User: What surface of the head-to-tail connector protein does this antibody Fv cover?

Target: MPEGIIAEVDEGFATIDFVDRSLRGPGLAKLIEIGGGESIDTLTRSGPRRQYRVPEGNAREAGLLDDPADAAPAPEPVVLPEGEPNEDWKFDQLKAYAADHDVDTDGMRSKAEVLAAIQGAGDPS

Starting Fv: VH: QITLKESGPTLVKPTQTLTLTCTVSGFSLTDNFINWIRQPPGKALEWLGVIFFSGNTRYNAAFMSRLTITKDNSKNQVVLTMNNMDPVDTATYYCARGDEDGGFLSFAYWGQGTLVTVSS VL: DIQMTQSPSSLSASVGDRVTITCKASQDIQDFLAWYQQKPGKAPKLLIYDADERHTGVPDRFSGSGYGTDFTFTISSLQPEDIATYFCQQSRYFPPTFGQGTKLEIK

Advisor: It covers a largely helical stretch from Arg21 to Glu38, the neighbouring Ile40, Asp41 and Thr42, and Arg50 in a loop. Binder residues carry HC or LC for heavy or light chain, numbered sequentially along each; unprefixed residues are the target's. All structures and outcomes here are computed, with no experiment behind them.

User: What does LC R92F do?

Advisor: This mutant is predicted to bind far more weakly. In CDR-L3, LC Arg92 forms a salt bridge with Asp41 and backbone hydrogen bonds with Gly37 and Glu38. Phenylalanine cannot pair with the acid, a plausible cause, although the mutant cannot be placed reliably.

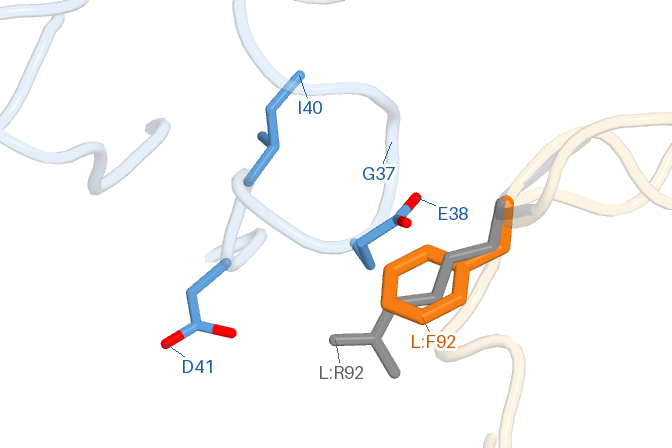
LC R92F overlaid on the earlier pose near Glu38 and Asp41, with the old side chain gray, the new one orange and target residues blue. The close-ups each come from a single predicted structure, whose polar contacts are dashed; the description keeps to bonds found in a majority of the models.

User: And LC D31Y/D50R?

Advisor: The pair is predicted to bind much more weakly. Both aspartates pair with Arg50, and LC Asp50 also with Arg24. No dependable structure emerges, but removing two acids and adding a positive charge beside these arginines probably causes repulsion.

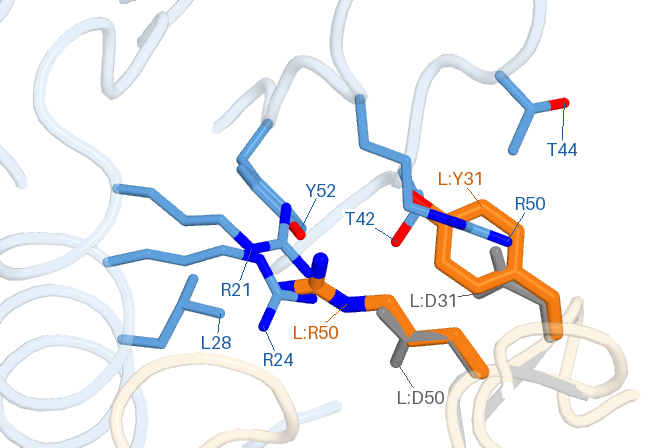
LC D31Y/D50R overlaid on the earlier pose near Arg24, Thr42 and Arg50.

User: What about HC F104Y with LC Q30N/R92K?

Advisor: This combination is predicted to bind more tightly and becomes the working design. LC Lys92 keeps the Asp41 salt bridge, adds a hydrogen bond to the Ile40 backbone and rests against Glu38. LC Asn30 retains the bond to the Thr42 backbone. In CDR-H3, the ring at HC 104 shifts from Leu28 and Ile32 to Gly25 and Ala29, while HC Phe33 gains Ile32. No single replacement can be credited.

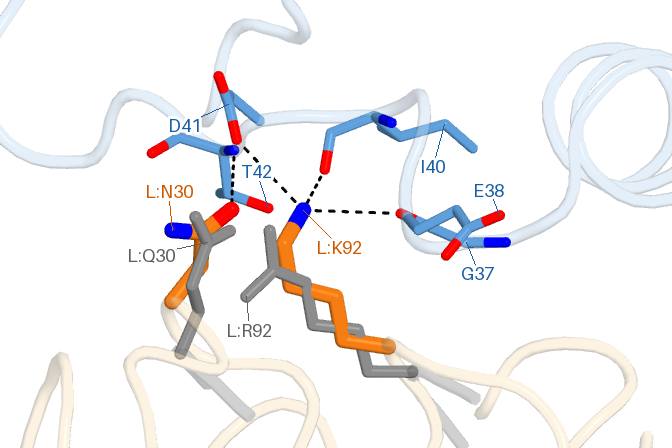
LC Q30N/R92K beside Glu38, Ile40, Asp41 and Thr42.

User: How does HC F52L with LC F32W fare?

Advisor: It is predicted to bind more tightly, so both replacements stay. In CDR-L1, LC Phe32 touches only Ile40; tryptophan also reaches Ile32 and Gly37 and hydrogen-bonds to Thr42. HC Leu52 lies against Glu33 as phenylalanine does. The larger ring looks the likelier contributor, despite HC Asn56 losing Glu33 and LC Asp31 losing Thr42.

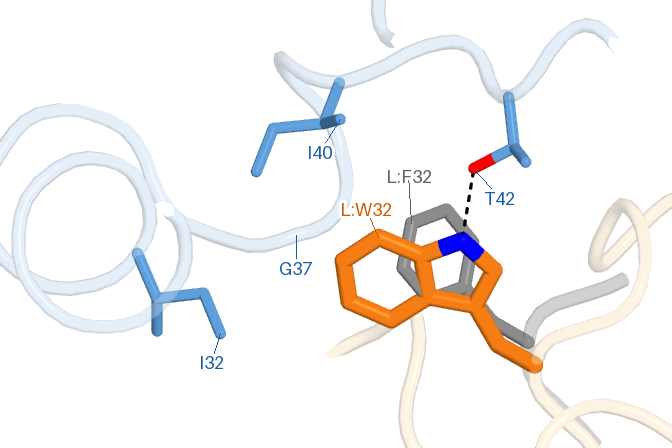
LC F32W with Ile32, Gly37, Ile40 and Thr42.

User: And HC D99S?

Advisor: The mutant is predicted to bind more tightly and is carried forward. Neither residue at this CDR-H3 position contacts the target steadily, and HC Asp101 loses its Arg21 salt bridge, so the contacts do not explain the gain.

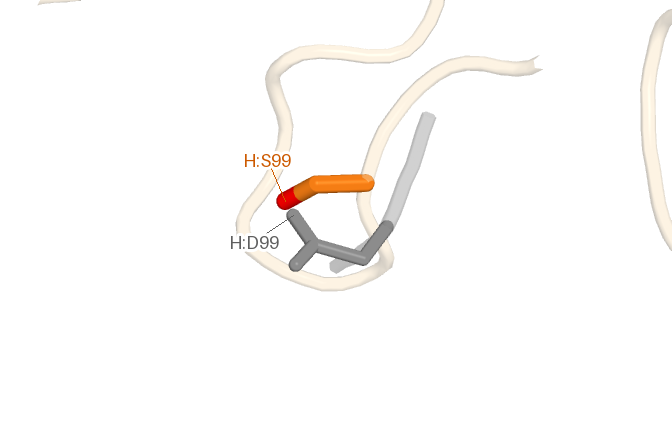
HC D99S, with no target residue close enough to draw.

User: What happens with LC N30R?

Advisor: With arginine, the Fv is predicted to bind far more weakly. LC Asn30 hydrogen-bonds to Asp41 and the Thr42 backbone in the working design; arginine trades those bonds for an Asp41 salt bridge. This short strand apparently suits a compact amide better than a long, charged side chain.

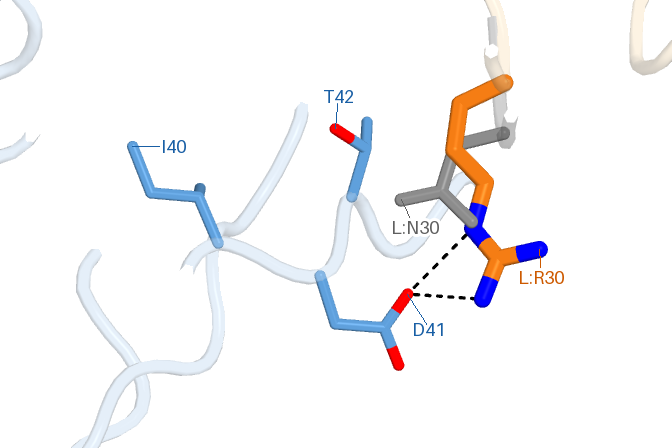
LC N30R beside Ile40, Asp41 and Thr42.

User: How about HC F53T/D101T with LC F94H?

Advisor: That mutant is predicted to bind more weakly. HC Thr53 swaps aromatic packing against Ala29 and Glu33 for a Glu33 hydrogen bond, and LC His94 only grazes Glu38, whereas phenylalanine meets Ile32. HC 101 keeps its backbone bond to Arg24. Lost hydrophobic contact may be the cost.

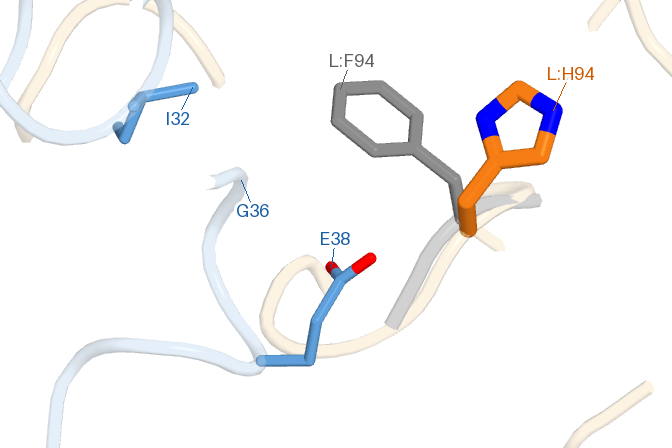
LC F94H near Ile32, Gly36 and Glu38.

User: And HC F33V/S54Y with LC D50E?

Advisor: This set is predicted to bind much more weakly. In CDR-H1, the smaller HC Val33 loses Ala29 and Ile32; in CDR-H2, HC Tyr54 loses serine's hydrogen bonds to Glu33. LC Glu50 gains salt bridges with Arg24 and Arg50, which seemingly cannot compensate.

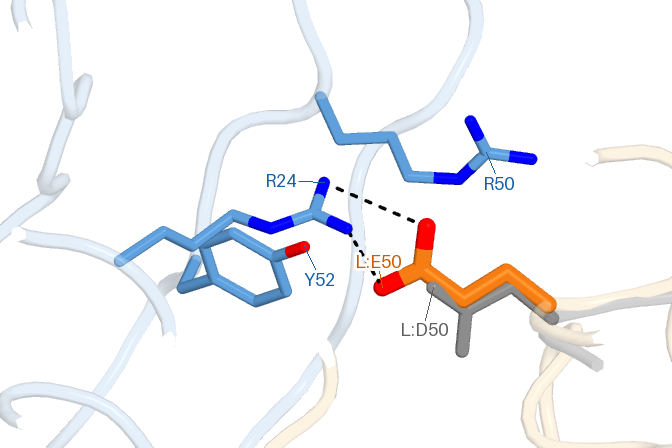
LC D50E with the target's Arg24, Arg50 and Tyr52.

User: What comes of HC F53H with LC D31S/D50Q?

Advisor: Predicted binding is about the same, and the working design stands. LC Ser31 replaces the Arg50 salt bridge with hydrogen bonds to Arg50 and Thr42, while LC Gln50 keeps the backbone bond to Arg50. HC His53 only brushes Ala29 and Glu33, and LC Trp32 loses some contacts. Neutral polar groups seem tolerable beside Arg50.

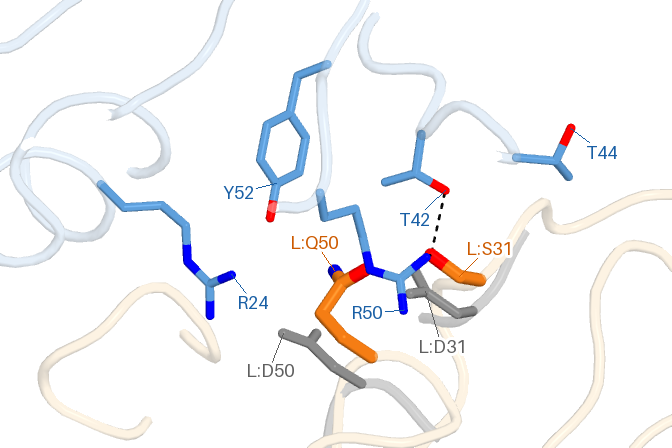
LC D31S/D50Q near Arg24, Thr42 and Arg50.

User: What does LC P96L do?

Advisor: The leucine mutant is predicted to bind more tightly and becomes the working design. Neither residue at this CDR-L3 position holds a target contact. Elsewhere, HC Phe53 gains Lys30, and the HC Asp101 backbone bond moves from Arg24 to Arg21. The effect may be indirect, perhaps through loop shape.

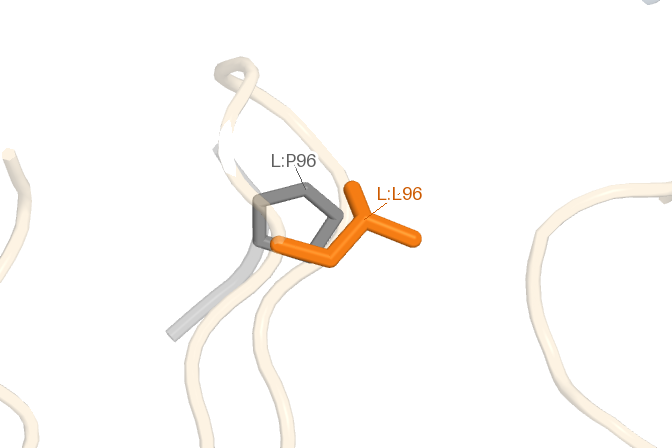
LC P96L, with no target residue within drawing range.

User: And LC W32G?

Advisor: It is predicted to bind more weakly. Glycine gives up the packing against Ile32, Gly37 and Ile40 and the Thr42 hydrogen bond. As a lone replacement, it supports a real contribution from the tryptophan.

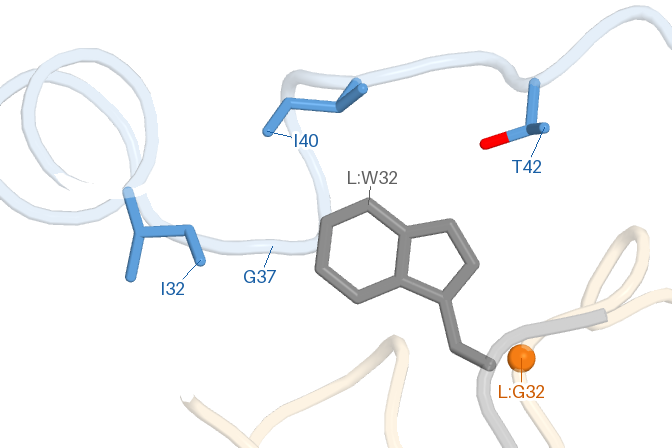
LC W32G beside Ile32, Gly37, Ile40 and Thr42.

User: What about HC F33L with LC W32I?

Advisor: This double mutant is predicted to bind far more weakly. HC Leu33 leaves Ala29 and Ile32 and hardly reaches Glu33, while LC Ile32 merely skims Ile40 and Thr42. Hydrophobicity alone seems insufficient without the reach of the rings.

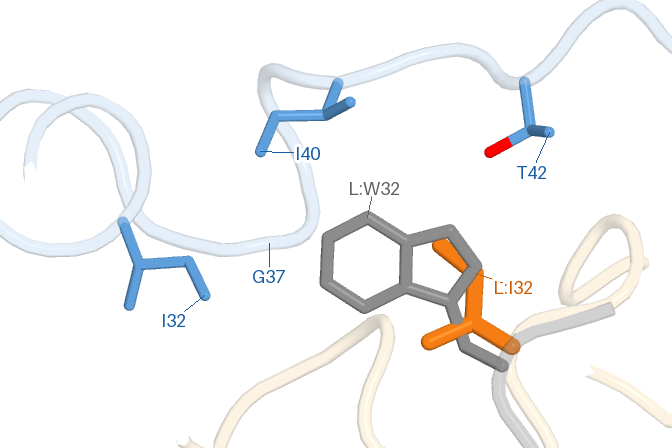
LC W32I near the target's Ile32, Ile40 and Thr42.

User: How does HC L105Y fare?

Advisor: With tyrosine, the design is predicted to bind more weakly. Both residues contact Ile32 from CDR-H3, but HC Phe33 loses Ile32, and HC Phe53 loses Lys30 and its backbone bond to Glu33. The extra bulk may displace its neighbours.

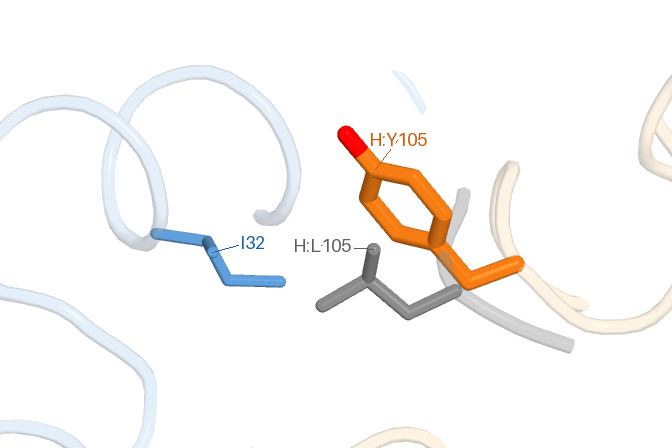
HC L105Y beside Ile32.

User: And HC L52F/S99D with LC N30Q?

Advisor: Restoring these starting residues gives a mutant predicted to bind more weakly. Their own contacts change little: HC 52 still meets Glu33, HC 99 has no steady partner, and LC 30 bonds to Asp41 and Thr42. HC Phe53, however, loses Lys30 and Glu33, which may contribute.

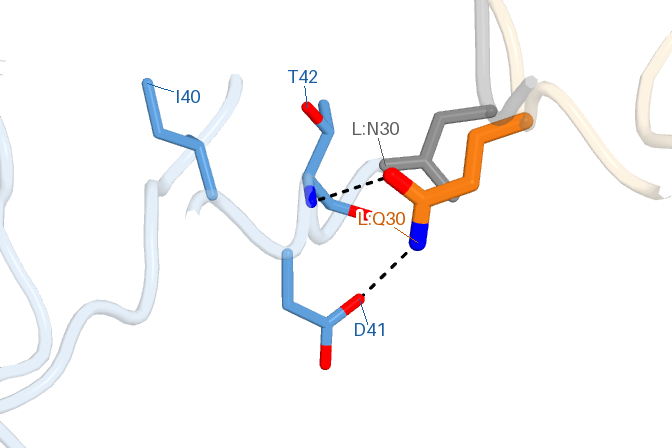
LC N30Q with Ile40, Asp41 and Thr42.

User: What about HC S54K with LC N30R/F94V?

Advisor: The combination is predicted to bind more weakly. HC Lys54 loses serine's side-chain bond to Glu33, LC Arg30 again exchanges hydrogen bonds for an Asp41 salt bridge, and LC Val94 falls short of Ile32. Any of these could be responsible.

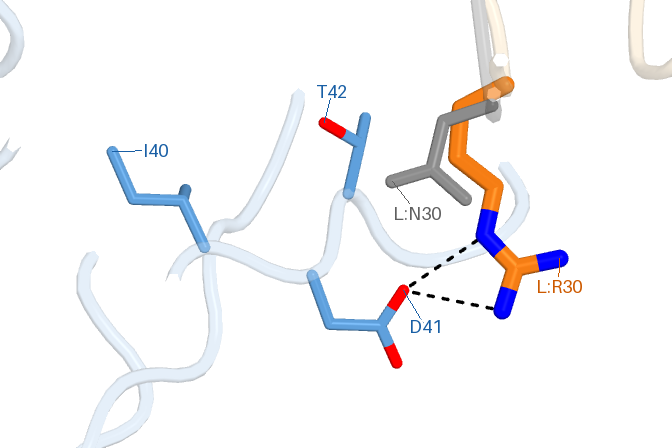
LC N30R near Ile40, Asp41 and Thr42.

User: And HC D101E/G102S?

Advisor: Predicted binding is essentially unchanged, so neither is kept. HC Glu101 retains the backbone bond to Arg21 without the salt bridge, and HC 102 has no steady contact either way. That salt bridge appears dispensable.

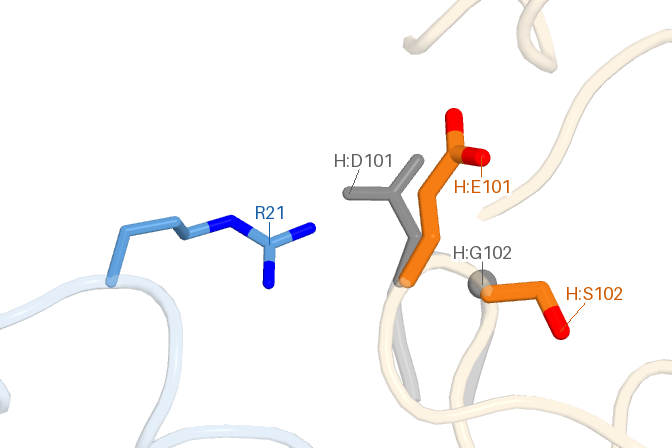
HC D101E/G102S beside Arg21.

User: Which design comes out best, and what does this target want?

Advisor: The best carries HC F52L/D99S/F104Y and LC Q30N/F32W/R92K/P96L, and is predicted to bind far more tightly than the start, with a confidently modelled interface.

Its sequence: VH: QITLKESGPTLVKPTQTLTLTCTVSGFSLTDNFINWIRQPPGKALEWLGVILFSGNTRYNAAFMSRLTITKDNSKNQVVLTMNNMDPVDTATYYCARGSEDGGYLSFAYWGQGTLVTVSS VL: DIQMTQSPSSLSASVGDRVTITCKASQDINDWLAWYQQKPGKAPKLLIYDADERHTGVPDRFSGSGYGTDFTFTISSLQPEDIATYFCQQSKYFPLTFGQGTKLEIK

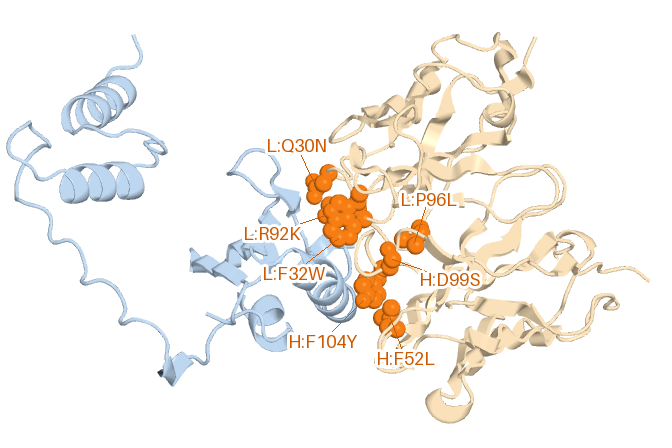
The final complex, with the target pale blue, the binder pale orange and side chains that differ from the start as orange spheres.

The predictions favor a hydrophobic cover over Ala29, Ile32 and Ile40: tryptophan at LC 32, leucine at HC 105 and, judging from combined replacements, phenylalanine at HC 33 and LC 94. Around it, they favor LC Lys92 and LC Asn30 along Asp41 and Thr42, a small hydrogen-bonding HC Ser54 at Glu33, and acidic or neutral polar residues at LC 31 and LC 50 facing Arg50. HC Ser99 and LC Leu96 help without steady target contact.

They disfavor shrinking the central aromatics, tyrosine at HC 105, phenylalanine at LC 92, the LC D31Y/D50R pair, and arginine at LC 30, even though it gains a salt bridge.